Side-chain edits in a minibinder against a DUF6894 protein

The target is a DUF6894 domain-containing protein from Methylobacteriaceae. Its binding site combines a helix face with neighbouring strand and loop residues.

Target sequence, possibly one domain of the protein: MPRFYIDTHDHISVVDEDGYDLPNEAAVRALVQRSLVGMAAEAALARSASRIRADVRDETGQRVMSATVSVAIEWAEEAGDGNGVLE

Starting 68-residue minibinder: EEIDEELAGLIMRFMMQHMVKRVREELEEEAEEAEDEEEREEAERRFIERLLRALARYYEYFISILMQ

Here is the predicted structure of the unmutated complex.
């Protein structure tokens, strides 16, 4: 069974040293997608904006997928001029 | 896309590992800035409160995806 390593990044970076044994990339997508949604929902309820990225590596170290979830709250009277998208 | 118990367990492991590391890093930073025991205890209380709230929200999420 293939092993995938899923690193996560928000205000910290967590490198996955253990990995997940998953049958294929569709299973990896399901794991990452569902997990990021739950993590972003928790972060948004606890605080302000959040952005979380997951990078998936295979056993050779090659990236096979990445995913990002973002939640941002902007009040109508002070729409920000920031464009953190560039970062 | 069906969510079975195996996938749900992997989701739980993934989310918990990141959340625990994130909160621990934040606590260590606040604890290093503490000047006395009272400040350290307060940082630990805030850490525990954030952890418990996060766990409660994760639990609600897990229930929602298992009940689909």
């Amino acid at each position: 069974m293939p092993r995938f390593y899923i690193d996560t990044h928000d205000h910290i970076s967590v490198v996955d040293e253990d990995g997940y044994d998953l049958p294929n990339e569709a299973a990896v997508r399901a794991l990452v997608q569902r997990s990021l949604v739950g993590m972003a929902a928790e972060a948004a309820l606890a605080r302000s904006a959040s952005r979380i990225r997951a990078d998936v590596r295979d056993e050779t170290g090659q990236r096979v997928m990445s995913a990002t979830v973002s939640v941002a709250i902007e009040w109508a009277e002070e729409a920000g001029d920031g464009n953190g998208v560039l970062e | 896309e069906e969510i079975d118990e195996e996938l749900a367990g992997l989701i739980m492991r993934f989310m918990m590992q990141h959340m625990v590391k994130r909160v621990r890093e934040e606590l260590e930073e606040e604890a290093e800035e503490a000047e006395d025991e009272e400040e350290r205890e307060e940082a630990e209380r805030r850490f525990i409160e954030r952890l418990l709230r996060a766990l409660a929200r994760y639990y609600e999420y897990f229930i929602s995806i298992l009940m689909q």

All structures are computed, and each verdict on binding is a prediction from a modelled interface, not a measurement. Each mutant is compared with the reference, the best design so far. Residues belong to the binder unless assigned to the target.

The E1A+R57Y+Y58R mutant's predicted affinity decreases. Tyr57 keeps the packing against target Glu42 and Leu45, but Arg58 trades the ring's contacts with target Met39 and Glu42 for a salt bridge to that glutamate, which Arg22 loses. The new charge pair may not repay the lost packing.

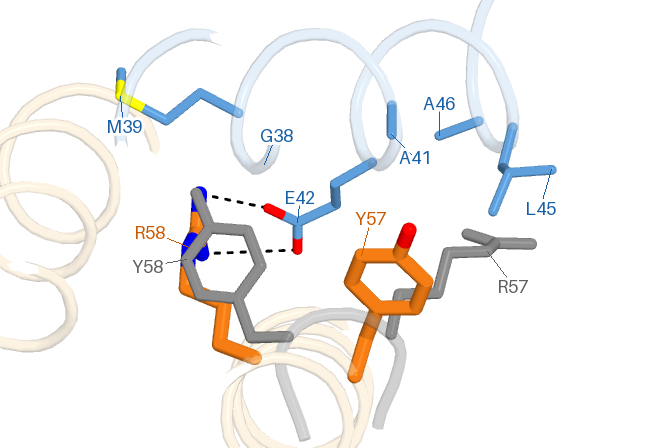
R57Y+Y58R is shown near target Met39, Glu42 and Leu45, with old side chains gray, new ones orange and target residues blue. Throughout, dashed lines are the polar contacts of just the one model drawn; some don't hold up in repeat predictions, and the text doesn't count them.

For E26D+L66M, the prediction is enhanced binding. The shorter Asp26 keeps the hydrogen bond to target His11 and also rests against it, perhaps fitting this loop more closely. Position 66 has no lasting target contact before or after. Both edits enter the reference.

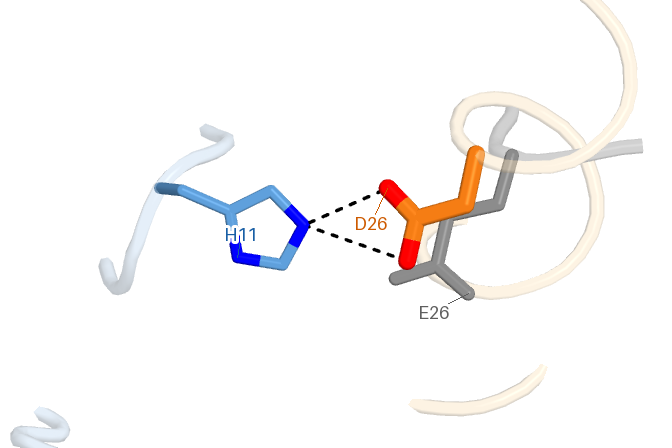
E26D is shown beside target His11.

The L10Y+R13V+M15S+K21W mutant loses much of its predicted affinity. Tyr10 additionally reaches target Leu22, but Val13 cannot make the arginine's hydrogen bond to the backbone of target Gly19. Ser15 hydrogen-bonds to target Ser35 while losing Gly38, and Trp21 loses target Ile12. Thinner coverage of the target helix plausibly contributes.

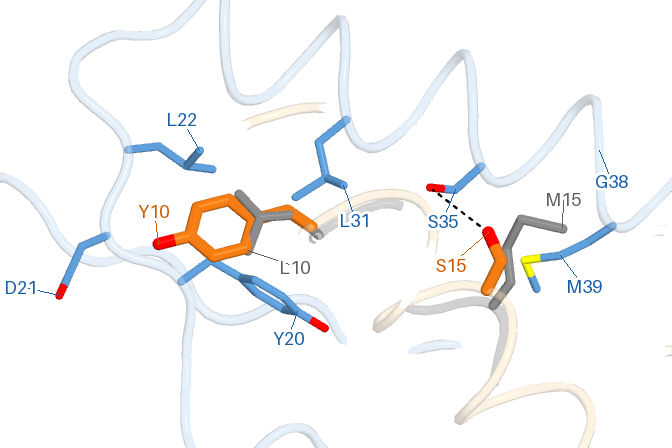
L10Y+M15S is shown with target Tyr20, Leu22, Leu31, Ser35 and Met39.

The modelled affinity of K21L+Y61R falls sharply. Tyr61 lies against target Arg34, Val37 and Gly38 and hydrogen-bonds to the backbone there, whereas Arg61 only grazes target Ala41. Leu21 keeps target Val14 but loses Ile12. Removing the ring from the helix face is probably the greater cost.

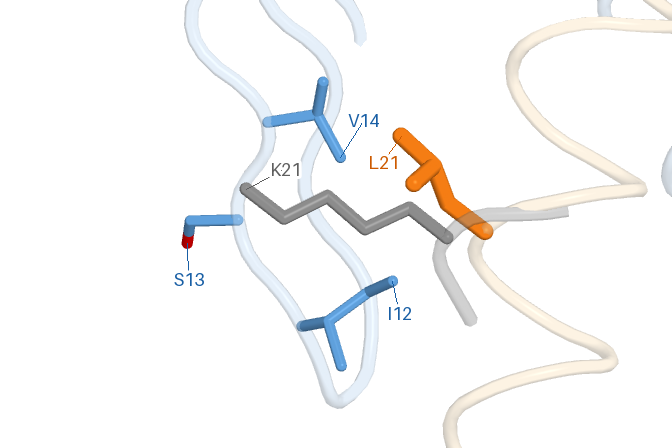
K21L is shown beside target Ile12 and Val14.

For F14L+K21H, stronger binding is predicted. Leu14 retains the phenylalanine's contacts with target Ile6, Tyr20 and Ser35 but gives up others, including Thr8 and Met39. His21 touches only target Val14. The contacts do not explain the gain, although leucine may fit more easily between the target's strand and helix. Both edits are carried forward.

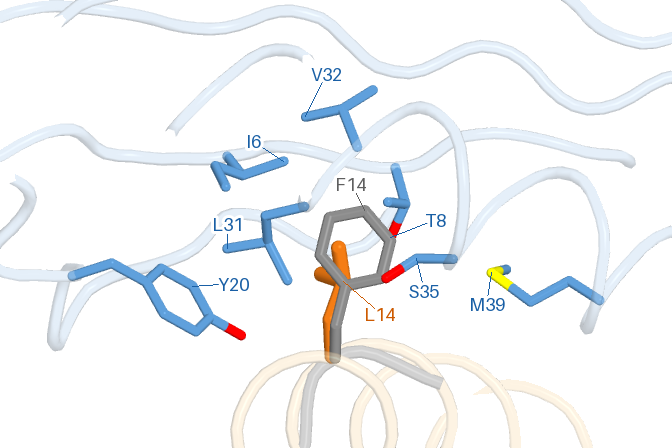
F14L is shown among target Ile6, Thr8, Tyr20, Ser35 and Met39.

The L7E+M15I+E35G mutant loses predicted affinity. Glu7 abandons the leucine's nonpolar contact with target Leu31, and branched Ile15 misses target Gly38, which the longer methionine reaches. Loop position 35 stays off the interface, so lost hydrophobic packing seems the likelier cause.

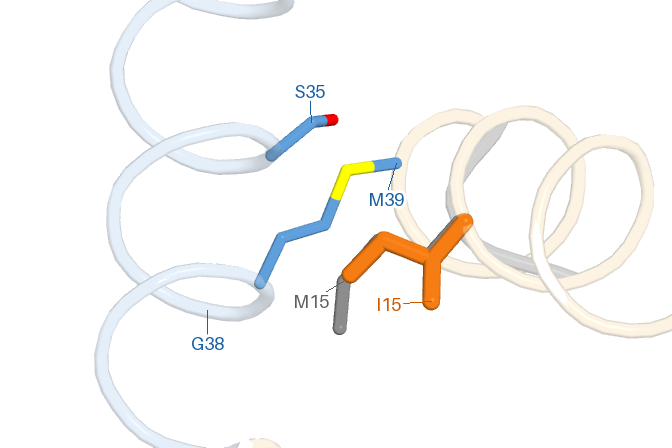
M15I is shown against target Ser35, Gly38 and Met39.

The computed affinity of L10Q+M15A drops steeply. Gln10 still meets target Tyr20 and Leu31, but brings a polar amide to hydrophobic neighbours. Ala15 keeps target Met39 while losing Ser35 and Gly38, suggesting that a small side chain cannot span this surface.

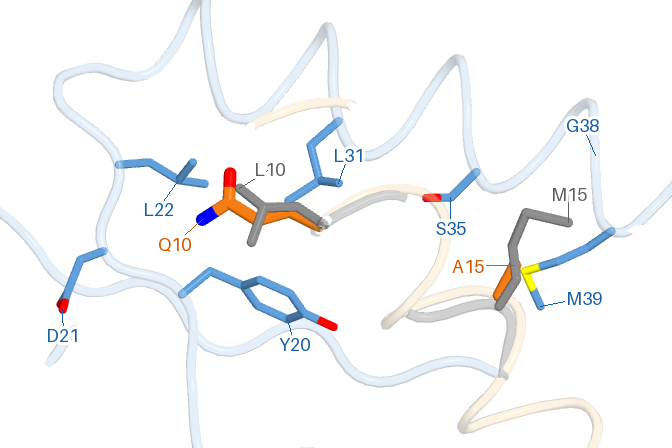
L10Q+M15A is shown with target Tyr20, Leu31, Ser35, Gly38 and Met39.

For L7Y+I11L+Y58V, the prediction is much weaker binding. Tyr7 adds hydrogen bonds to the target backbone at Ala30 and Leu31, and Leu11 keeps the isoleucine's partners. Val58, however, no longer reaches target Glu42, and removing the ring may outweigh the new bonds.

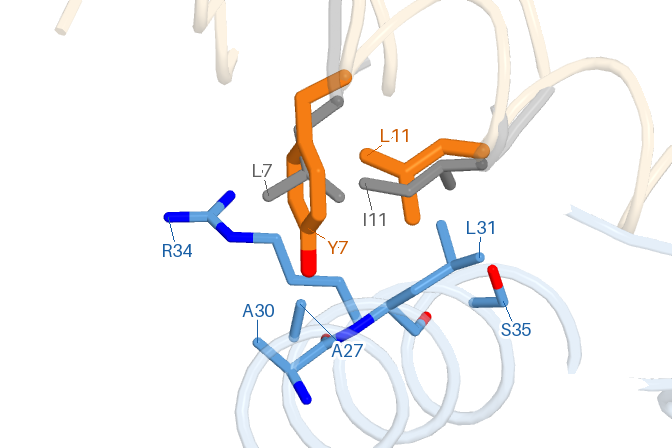
L7Y+I11L is shown along target Ala30, Leu31, Arg34 and Ser35.

The L14S+H18G+R57H+Q68D mutant suffers a large loss of predicted affinity. His18 hydrogen-bonds to target Thr8 and Asp10 and nestles among strand, loop and helix residues, whereas Gly18 merely brushes target Met39. Ser14 loses target Ile6, His57 the salt bridge to target Glu42, and Asp68 the hydrogen bond to target Arg34. Emptying the histidine's site is probably a major part of the cost.

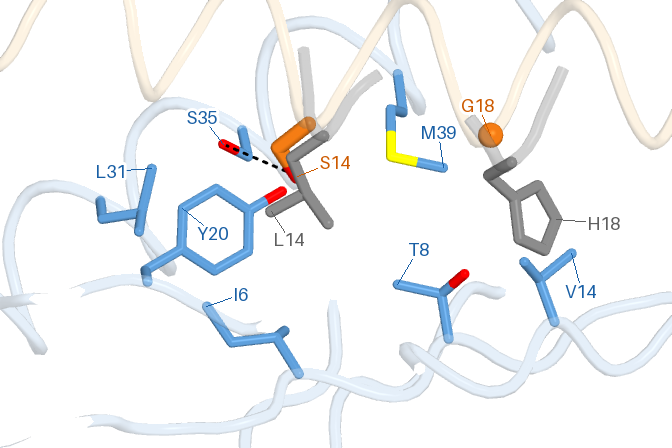
L14S+H18G is shown with target Ile6, Thr8, Val14, Ser35 and Met39.

The predicted affinity of R13K+Q17K+M19V+R22M increases. Where Gln17 hardly engages, Lys17 lies against target Val14 and forms a salt bridge with target Asp16. Met22 keeps the packing against target His11 and Ile12 without the arginine's salt bridges, while Arg50 pairs with target Glu42. Lys13 loses a hydrogen bond, and Val19 stays out of contact. The new charge pairs may offset these losses, and all four edits join the reference.

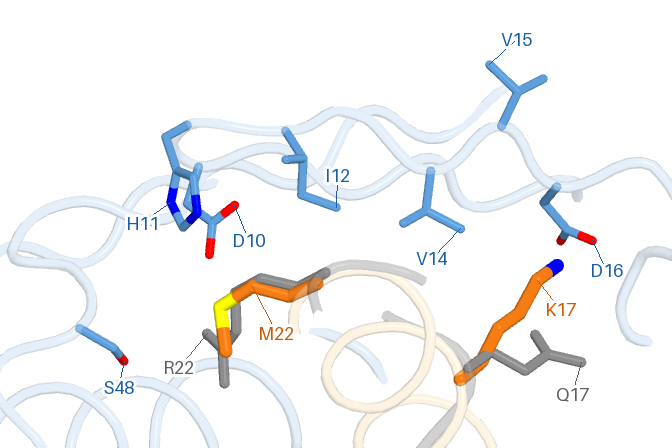
Q17K+R22M is shown along target His11, Ile12, Val14 and Asp16.

For K17N+E25F, binding is predicted to be about unchanged. Asn17 loses the bridge to target Asp16, while Phe25 adds target His11 to the existing Ile12 contact and Lys13 pairs with target Asp18. These changes may cancel, and the reference stands.

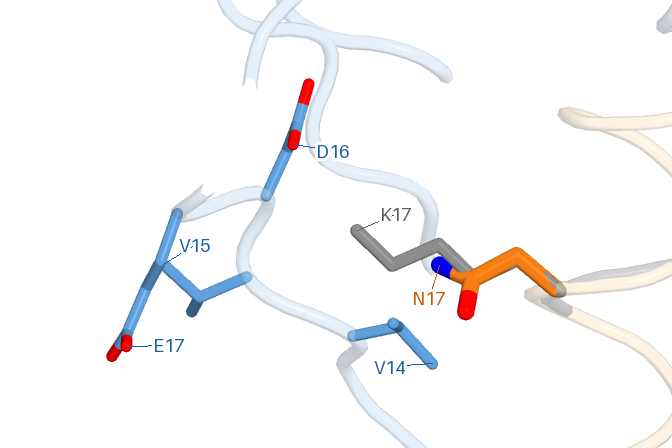
K17N is shown beside target Val14 and Asp16.

The L10A+L14F mutant gives up modelled affinity. Ala10 no longer reaches target Tyr20. Phe14 regains target Thr8 and Met39, but His18 loses its hydrogen bond to that threonine, so the larger ring may disturb its neighbour.

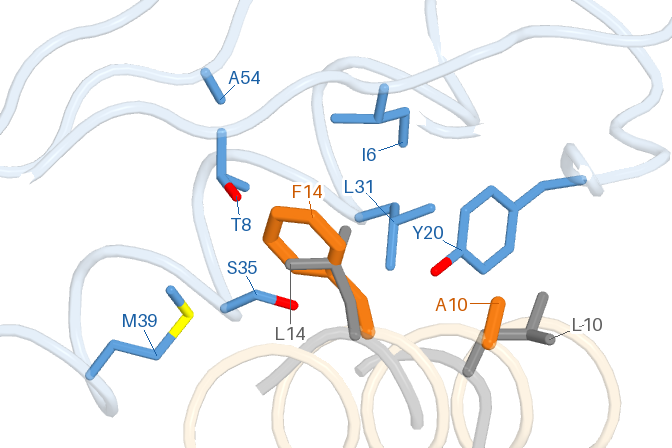
L10A+L14F is shown with target Thr8, Tyr20, Leu31 and Met39.

The expected affinity of L10I+I11V decreases greatly. Both positions keep their target partners, although Arg50 and Arg57 lose interactions with target Glu42. The local contacts do not explain so large an effect; exact side-chain shape may matter around target Leu31.

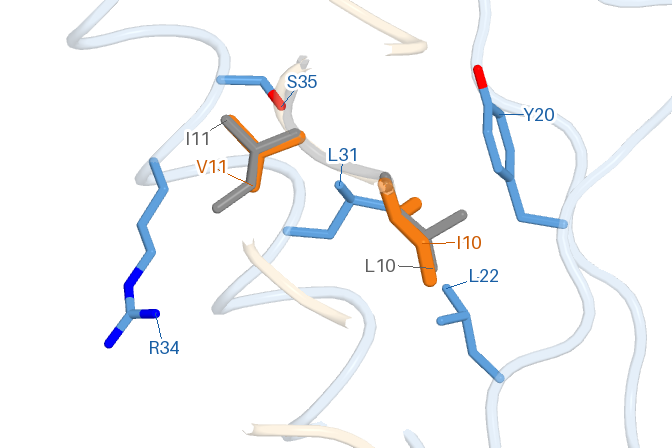
L10I+I11V is shown against target Tyr20, Leu31, Arg34 and Ser35.

For I3D+L14V+I65W+Q68D, the prediction is greatly reduced binding. Trp65 gains packing against target Arg34, but positions 3, 61 and 68 lose contacts with it, despite the added negative charges. Val14 no longer reaches target Ile6, which suggests that it underfills the site.

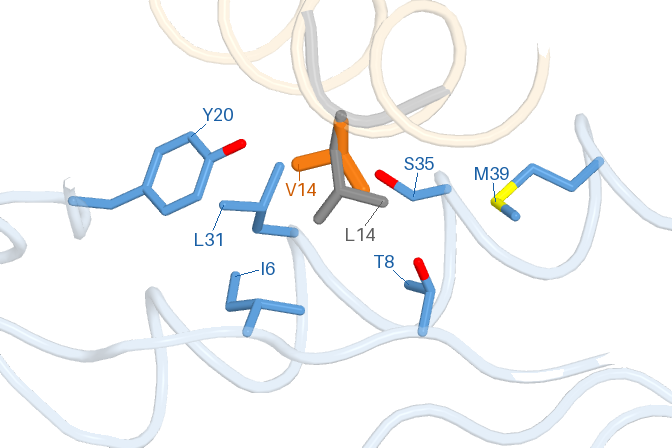
L14V is shown among target Ile6, Tyr20, Leu31 and Ser35.

The E25D+Y58P mutant loses substantial predicted affinity. Asp25 still touches target Ile12, but Pro58 forfeits the tyrosine's packing against target Met39 and Glu42. Proline may also distort the binder's second helix, consistent with Tyr61 losing target Val37 and Gly38.

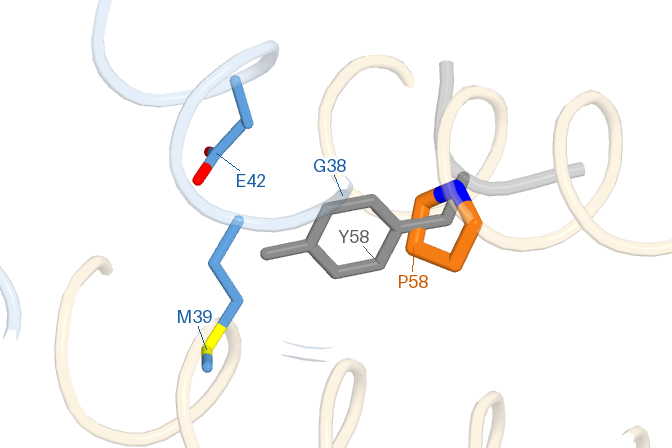
Y58P is shown near target Gly38, Met39 and Glu42.

The computed affinity of E33R+Y58Q falls markedly. Position 33 has no stable target contact in either form. Gln58 suits a helix yet also loses target Met39 and Glu42, pointing to a need for the tyrosine side chain itself.

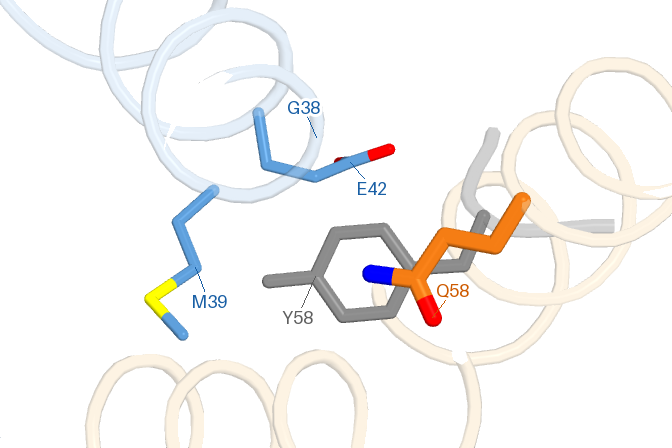
Y58Q is shown near target Gly38, Met39 and Glu42.

For L10V+I65F, far weaker binding is predicted. Val10 retains target Tyr20 and Leu31, Phe65 settles against target Arg34, and Arg50 loses its bridge to target Glu42. These contacts explain little, though valine may fill the leucine's space poorly.

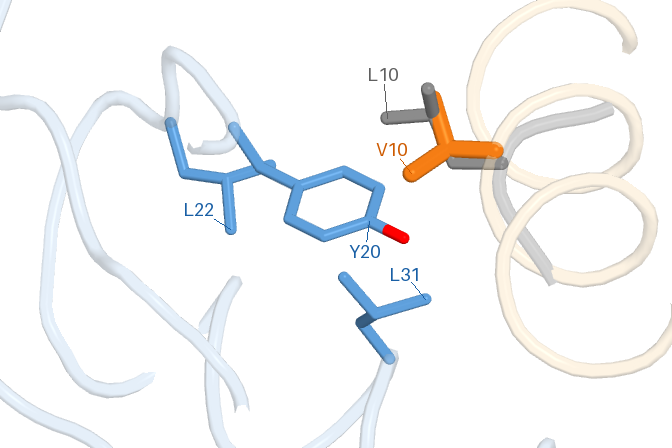
L10V is shown beside target Tyr20, Leu22 and Leu31.

The V23L+E25Y+I65L mutant gains predicted affinity. Tyr25 covers target His11 and Ile12, where glutamate meets only the latter, and Leu65 rests against target Arg34, which isoleucine only skims. Position 23 remains out of contact. Broader packing at both ends of the site plausibly helps, and all three edits are kept.

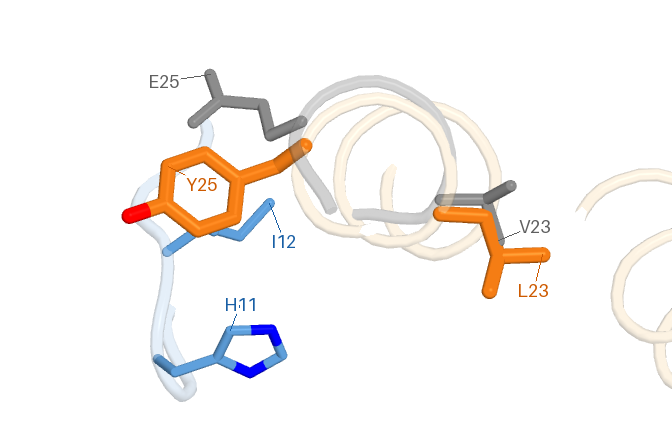
V23L+E25Y is shown with target His11 and Ile12.

This last mutant is the best design overall and is predicted to bind far better than the start. It carries R13K+F14L+Q17K+M19V+K21H+R22M+V23L+E25Y+E26D+I65L+L66M.

Final sequence: EEIDEELAGLIMKLMMKHVVHMLRYDLEEEAEEAEDEEEREEAERRFIERLLRALARYYEYFISLMMQ

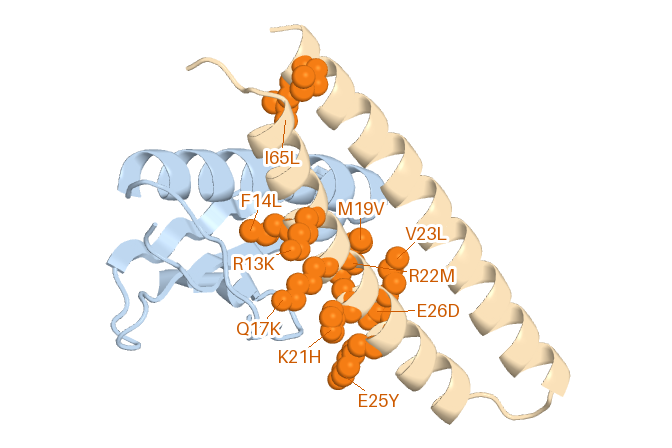
The final complex is shown with the target pale blue, the binder pale orange and side chains that differ from the start as orange spheres.

Because every mutant combines edits, preferences at single positions remain inferences. On the binder's first helix, the predictions favor an aliphatic face of Leu7, Leu10, Ile11, Leu14 and Met15 across target Ile6, Tyr20, Leu31, Ser35 and Met39, with His18 hydrogen-bonding to target Thr8 and Asp10. Along the target loop, they favor Met22, an aromatic ring at position 25 and Asp26 near target His11, with His21 against target Val14 and an apparently replaceable Lys17 facing target Asp16.

On the second helix, the predictions favor Tyr58 and Tyr61 lying against the target helix, flanked by Arg57 at target Glu42 and Leu65 at target Arg34. They disfavor designs that shrink or add polarity to the aliphatic face, remove His18 or replace either tyrosine. Every mutant that alters Leu10, Met15 or Tyr58 fares worse in the models, even when the replacement is conservative or adds a hydrogen bond or salt bridge.